# Side-chain requirements of a minibinder against DinB

The target is the bacterial damage-inducible protein DinB, or possibly one domain of it. Its site combines a helical surface, bearing histidines and aromatic side chains, with loops rich in arginine and lysine. The binder is a 79-residue miniprotein. Nothing here has been tested at the bench: structures and effects on binding alike come from a model.

Target sequence: MKEQLPEAWQIHNKMNLLLIDNITDAGMQKTLSARGGRTIYQQLIHIHNVRIQWLEICAKDIFKKYKVLDKEAVVNKKELCNALEGSAKGIEELLSRSWDDAGRVKGFKKGVISFFGYFISHESHHRGNILVTLKQCGEKIPDAVKQGLWEWGK

Starting binder sequence: SLRERLAGMSYEEKVAFLDELAAEGSRAARREMRRILIILRDLAAEYDAGAPESESDVDSADVQILAARYGMEDLFDDQ

Predicted structure:
């Protein structure tokens, strides 16, 4: 049971990384917002920053290892993927620690299982938006990637 | 209005605004912070309901972080 949350979390993060690897630089700049909302790139930065901002509240020792990204300063997909791998390791450590602390999460009173669900729900919402944006803007995603996003744990 | 002003702020501007009130530390400042977070929650809920991304530059996950940052996590449905 203890190891299932960190495992599921890393499987989830791999789905995000698989998608990112297959978005072109031009695709990263797309948005469907008529009001100048987040581009795909900015949504991915936001996903990472939400993880780091929760680490700041929940576990300052873990938080000190990582940095929020400035949406104006991030330069390429490799750095974004490295950041997401790093923040995912931070959240993995936080989930494991919270499980050992009777499921308690500072600042999130519903507990560690709901906290895990919060991250999955939030990031999957953005992944869905990203896929729709790519489709509507004419950006192609390989069929193997579309299949791989649903091959949970494979 | 306050709602319109908040909708026009970036995430960083919202944090700075709330931090300024937190630094005052008064009961009145905390009431204003709670009022602000309620407005932000409502704006974020409209965004999450499928509206185009708003100029508020925050979603419900951001507001939940802000609420936890200032000890007001009871604004979500789990009192």
């Amino acid at each position: 049971m203890k190891e299932q949350l960190p495992e599921a979390w890393q499987i989830h993060n791999k789905m995000n990384l698989l998608l990112i690897d297959n978005i072109t630089d031009a695709g990263m700049q797309k948005t469907l917002s008529a009001r100048g909302g987040r581009t795909i790139y900015q949504q991915l930065i936001h996903i990472h920053n939400v993880r780091i901002q929760w680490l700041e509240i929940c576990a300052k020792d873990i938080f000190k290892k990582y940095k929020v990204l400035d949406k104006e300063a991030v330069v390429n997909k490799k750095e974004l993927c490295n950041a997401l791998e790093g923040s995912a390791k931070g959240i993995e450590e936080l989930l494991s620690r919270s499980w050992d602390d009777a499921g308690r999460v500072k600042g999130f009173k519903k507990g560690v299982i709901s906290f895990f669900g919060y991250f999955i729900s939030h990031e999957s919402h953005h992944r869905g938006n990203i896929l729709v944006t790519l489709k509507q803007c004419g950006e192609k995603i390989p069929d193997a990637v579309k299949q791989g996003l649903w091959e949970w744990g494979k | 209005s306050l709602r319109e002003r908040l909708a026009g702020m970036s995430y960083e501007e919202k944090v700075a605004f709330l931090d300024e009130l937190a630094a005052e530390g008064s009961r009145a400042a905390r009431r204003e912070m709670r009022r602000i977070l309620i407005i932000l929650r409502d704006l974020a809920a409209e965004y999450d309901a499928g509206a185009p991304e708003s100029e508020s530059d925050v979603d419900s996950a951001d507001v939940q972080i802000l609420a936890a940052r200032y000890g007001m996590e009871d604004l979500f449905d789990d009192q």

The starting design meets the site mainly through its fourth helix and the preceding loop, and serves as the first running best. Each round alters the running best and is compared with it. Residues belong to the binder unless identified as the target's.

## Round 1

With P52→D + E73→D, predicted binding is unchanged. In the loop, D52 hydrogen-bonds to target S33, which proline only grazed. In helix 5, the shorter D73 largely withdraws from target K109. The gain and loss may cancel, and neither substitution is kept.

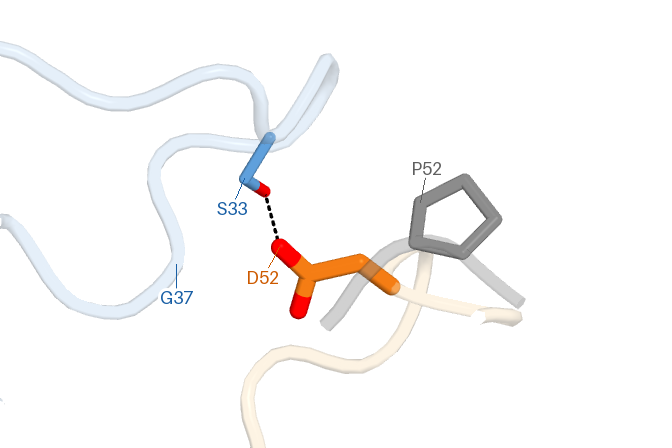
P52→D near target S33 and G37, with the old side chain gray, the new one orange and target residues blue. Only one of the repeated predictions is pictured each time, with dashes for its possible hydrogen bonds; a bond that most other predictions lack is treated as absent in the text.

## Round 2

I65→K + E73→D is predicted to impair binding severely, and the model cannot place the variant reliably. I65, in helix 4, lay against target V50, Q53 and W54. Since D73 was tolerated in round 1, the likelier cause is a charge on this largely nonpolar patch.

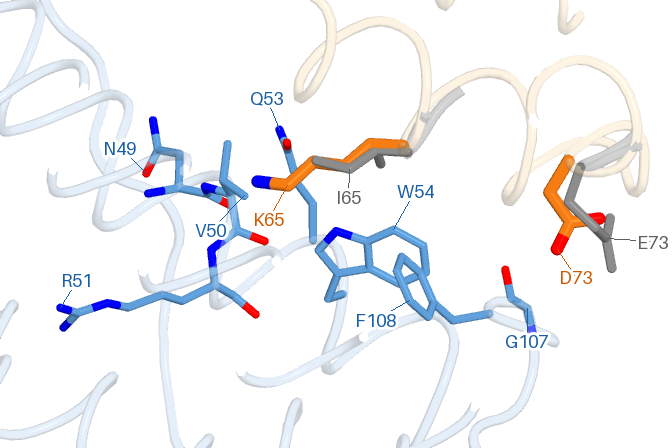
I65→K + E73→D, laid onto the earlier design's pose, with target V50, Q53, W54 and G107.

## Round 3

Y47→W + D62→N leaves predicted binding essentially unchanged. In helix 3, the larger ring rests on target G37 and R38, where tyrosine made only marginal contact. Neutral N62 trades a salt bridge with target R38 for a hydrogen bond to target Q53. The starting design stands.

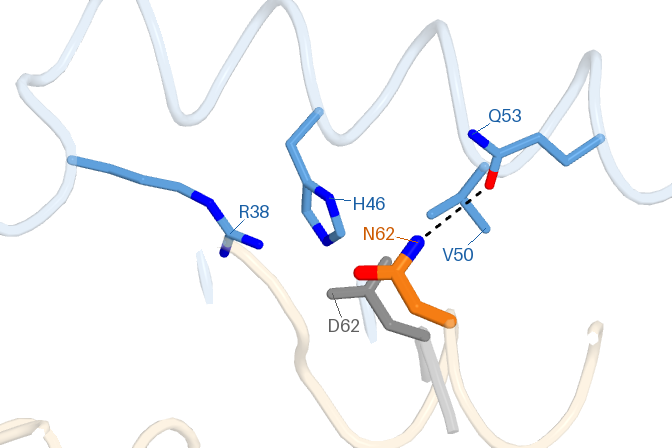
D62→N with target R38, H46, V50 and Q53.

## Round 4

Predicted binding is about the same after Q64→F + I65→V, both in helix 4. F64 retains glutamine's contacts with target F108 and Y118 and adds target W54, while the smaller V65 loses target V50. R69 also reaches target I57. These exchanges may balance, and the pair is dropped.

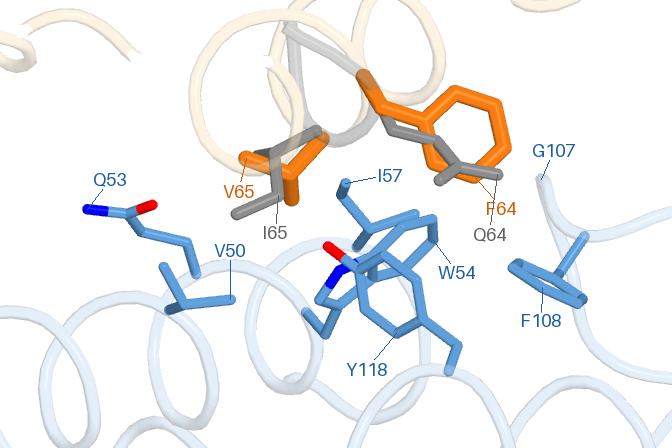
Q64→F + I65→V with target V50, W54, F108 and Y118.

## Round 5

D57→K + Q64→Y reduces predicted binding and leaves the binder's placement uncertain. The loop residue D57 formed a salt bridge with target K71 and a backbone hydrogen bond to target R38, so lysine may be repelled. Tyrosine could also crowd target F108 and Y118, although phenylalanine was accommodated.

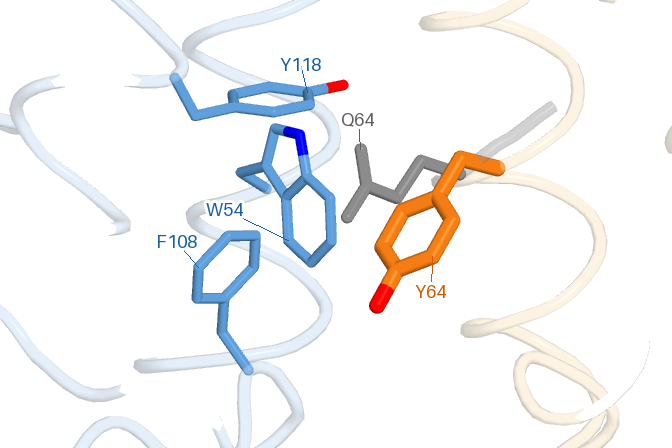
Q64→Y with target W54, F108 and Y118.

## Round 6

For P52→T + D57→Q, predicted binding is unchanged and the starting design remains. T52 gains a backbone hydrogen bond to target R35, whereas Q57 only brushes aspartate's partners, target R38 and K71. Neutralizing position 57 thus seems tolerable here, perhaps through compensation by T52.

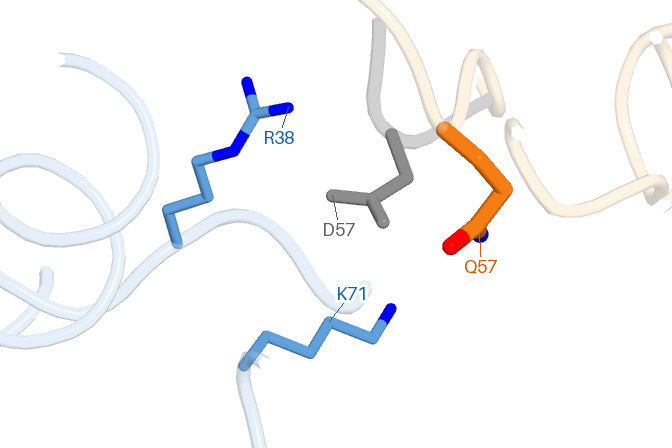
D57→Q with target R38 and K71.

## Round 7

R69→E + D78→E is predicted to impair binding, with no dependable model of the complex. Charge reversal in helix 4 replaces the salt bridge to target E56 with probable repulsion. The conservative change at D78, a terminal residue scarcely reaching target K110, is the less likely cause.

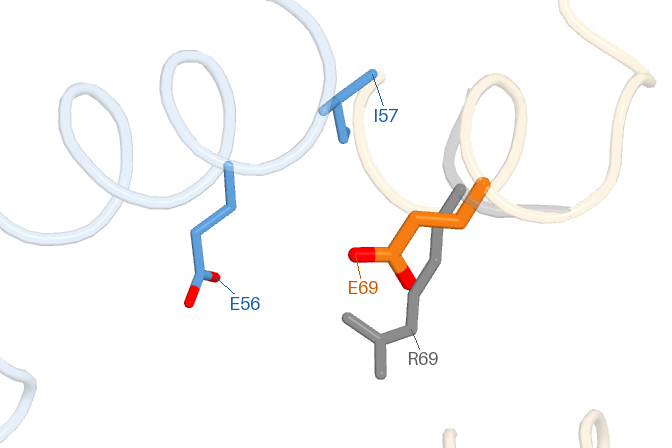
R69→E with target E56 and I57.

## Round 8

With K14→L + I65→T, predicted binding is greatly improved, and the variant becomes the running best. T65 gives up target V50 but stays against target Q53 and W54, and can now hydrogen-bond to the glutamine. Target R38 loses its bonds to D57 and D62 while engaging Y47, S54 and S56.

Threonine plausibly suits a patch that is partly polar. Position 14, in helix 2, makes no lasting target contact with either side chain, but an indirect contribution through the fold cannot be excluded.

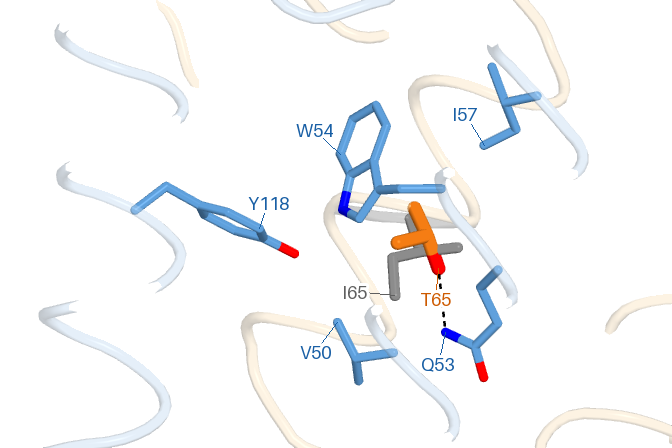
I65→T with target V50, Q53 and W54.

## Round 9

D59→Q + F76→W sharply reduces predicted binding. From the loop, D59 hydrogen-bonded to target H46, H122 and H126; glutamine loses H122 and leans on target R38. W76 forfeits a faint contact with target K110, and the D48 backbone releases target H125. A compact carboxylate probably fits the histidine cluster better than a longer amide.

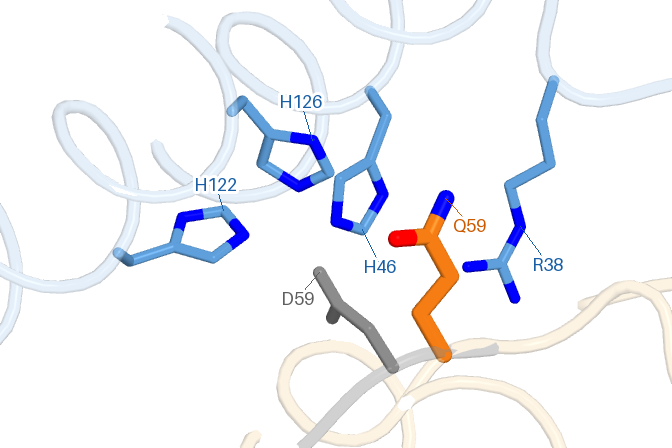
D59→Q with target R38, H46, H122 and H126.

## Round 10

Y11→W + E73→F is predicted to impair binding greatly, and no trustworthy placement emerges. Y11, in helix 2, lay against target Q53, and E73 against target G107 and K109. Added bulk at either position, or loss of the acid near the lysine, could be responsible.

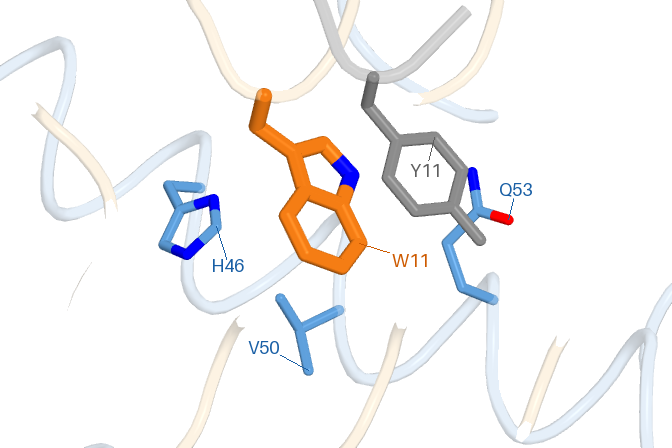
Y11→W with target H46, V50 and Q53.

## Round 11

Predicted binding is reduced by D62→T + Q64→H. The short, branched T62 loses aspartate's hydrogen bond to target Q53. H64 extends its contacts from target Y118 to target W54 and F108, but A61 parts from target Y118 and E73 from target K109. Wider contact at position 64 apparently fails to offset these losses.

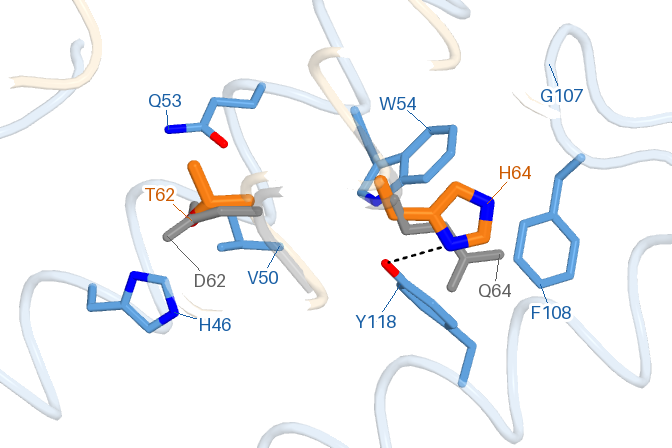
D62→T + Q64→H with target Q53, W54, F108 and Y118.

## Round 12

T65→V + E73→H reduces predicted binding substantially. Valine resembles threonine in shape but lacks its hydroxyl, and retains only target W54. Target Q53 loses its hydrogen bonds to positions 62 and 65, though it gains one from Y11. The result is consistent with a role for the hydroxyl, but H73 also loses target K109.

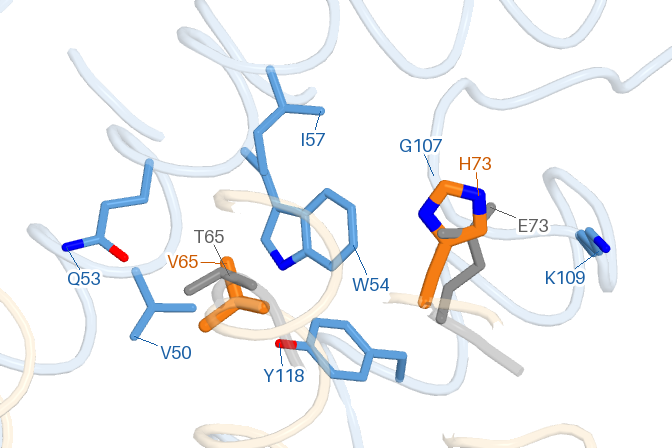
T65→V + E73→H with target Q53, W54, G107 and K109.

## Round 13

Y47→F + E55→L is predicted to impair binding markedly, leaving the complex poorly defined. Y47 rested against target R38 and H126, while E55, in the loop, formed a salt bridge with target R35. Both substitutions strip polar groups from beside arginines, and either may matter.

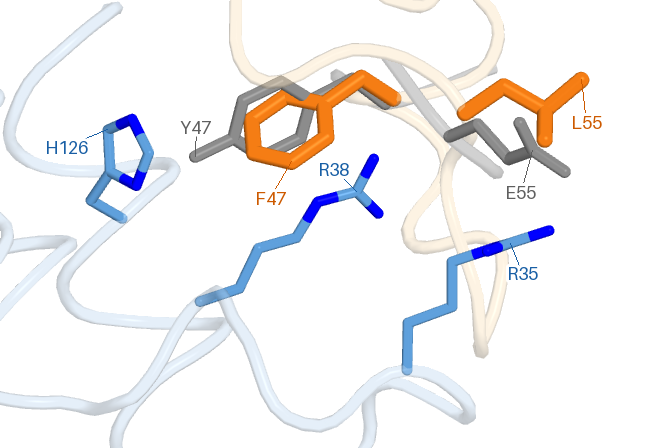
Y47→F + E55→L, laid onto the earlier design's pose, with target R35, R38 and H126.

## Round 14

After G50→S + A61→T, predicted binding is much reduced. In helix 4, T61 keeps alanine's contacts with target V50, Y118 and H122, exchanging a backbone hydrogen bond to Y118 for a bond to H122. S50 loses a slight contact with target N129, and links to target H125, K71 and K109 lapse elsewhere. Extra bulk may displace the helix, or the loop may need glycine's flexibility.

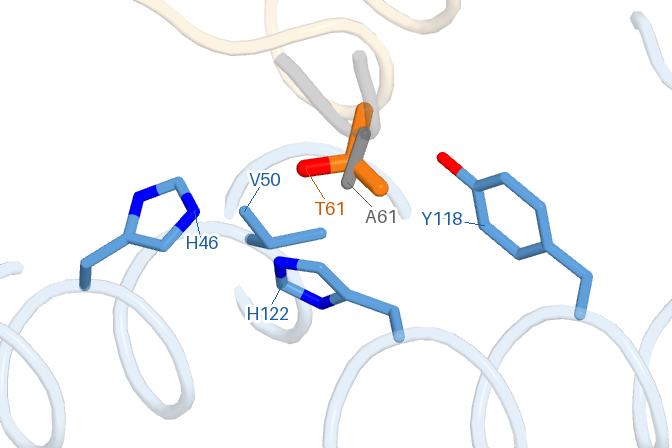
A61→T with target V50, Y118 and H122.

## Round 15

S56→G + A61→S also reduces predicted binding greatly. G56 loses the backbone hydrogen bond to target R38, which instead engages D57, D59 and D62. S61 keeps its backbone bond to target Y118 but no longer nestles against it. A looser loop or a hydroxyl in alanine's snug niche could explain the decline.

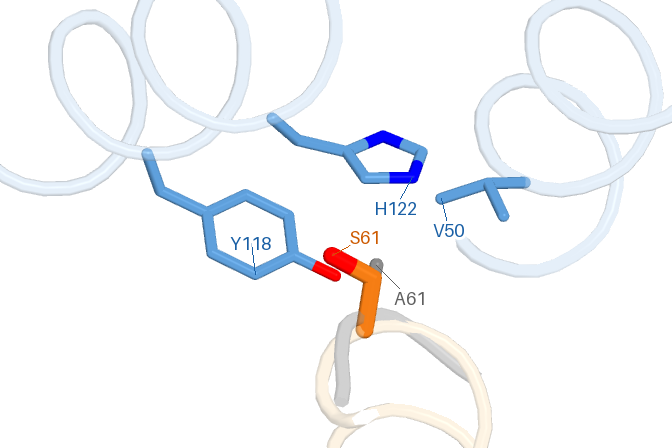
A61→S with target V50, Y118 and H122.

## Round 16

A51→I + S54→A is predicted to improve binding and is carried forward as the running best. Both loop positions give up hydrogen bonds to target R38, and the A54 backbone bonds to target R35. D57 leaves target K71 to form salt bridges with both arginines. Since I51 hardly meets the target, the benefit may come from reshaping the loop.

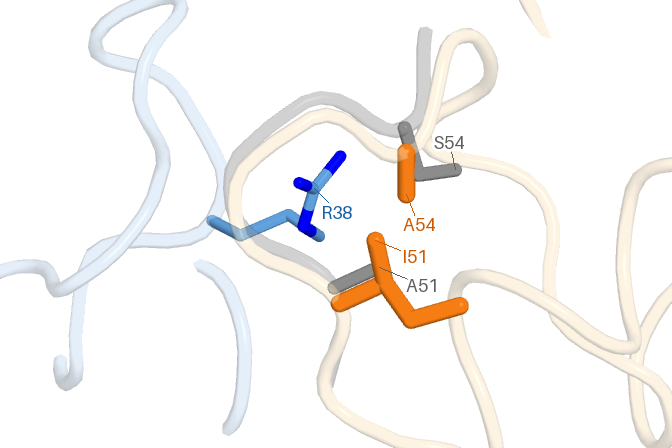
A51→I + S54→A with target R38.

## Round 17

With Y11→I + D57→S, predicted binding is severely reduced and the binder has no reliable position. Serine cannot sustain the salt bridges to target R35 and R38, which may make the charge more valuable than in round 6. Isoleucine also removes the ring beside target Q53, so the cause remains ambiguous.

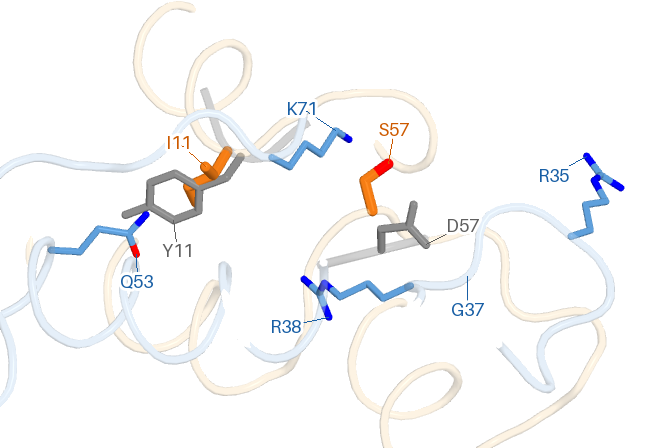
Y11→I + D57→S with target R35, R38 and Q53.

## Round 18

E53→N + D59→Y is predicted to impair binding heavily, and the model settles on no clear arrangement. E53, in the loop, only skimmed target A34. More probably, tyrosine is too large to replace aspartate among target H46, H122 and H126, in keeping with round 9.

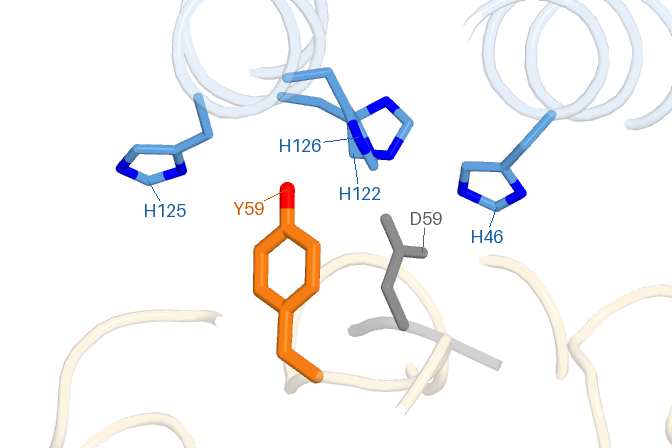
D59→Y with target H46, H122, H125 and H126.

## Round 19

A54→V + D77→N reduces predicted binding considerably. V54 loses the backbone hydrogen bond to target R35, and N77, in helix 5, still touches target K109 but without a salt bridge. Y47 and D48 also lose their target contacts, suggesting that the branched valine disturbs the loop, although the lost charge may contribute.

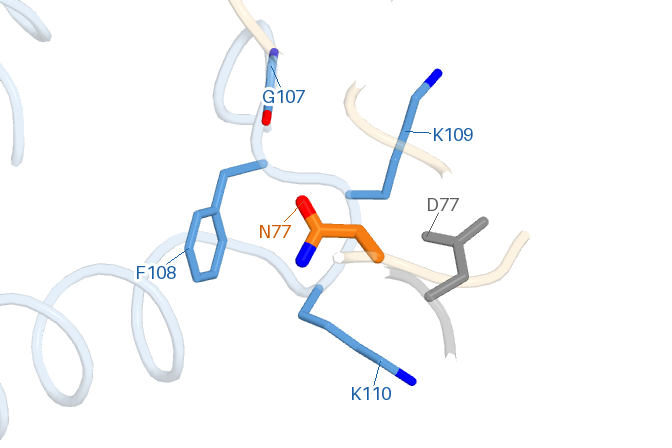
A54→V + D77→N, showing position 77 with target K109 and K110.

## The final design and what the target favors

The best design overall is that of round 16, carrying K14→L + A51→I + S54→A + I65→T. Its predicted binding is greatly improved over the start, and its interface is modelled with confidence.

Final binder sequence: SLRERLAGMSYEELVAFLDELAAEGSRAARREMRRILIILRDLAAEYDAGIPEAESDVDSADVQTLAARYGMEDLFDDQ

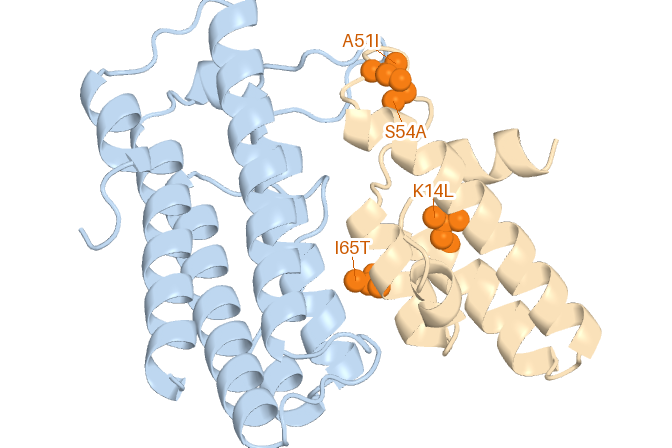
The whole final complex, with the target pale blue, the binder pale orange and side chains that differ from the start as orange spheres.

Because substitutions came in pairs, preferences at individual positions are inferences. At the core, the predictions favor a compact acid at 59 for target H46, H122 and H126, alanine at 61 against target V50 and H122, and threonine at 65 against target Q53 and W54. A hydrogen-bonding side chain at 62 also serves target Q53, while the tyrosines at 11 and 47 appear worth retaining.

Around this core they favor complementary charge: D57 for target R35 and R38, R69 for target E56, and E73 and D77 near target K109. The loop seems best served by a small residue at 54 and by serine at 56, whose backbones bond to the target arginines. The predictions argue against enlarging positions 59 or 61, placing lysine at 65, or reversing the charges at 57 and 69, and they show no advantage for rings at 64.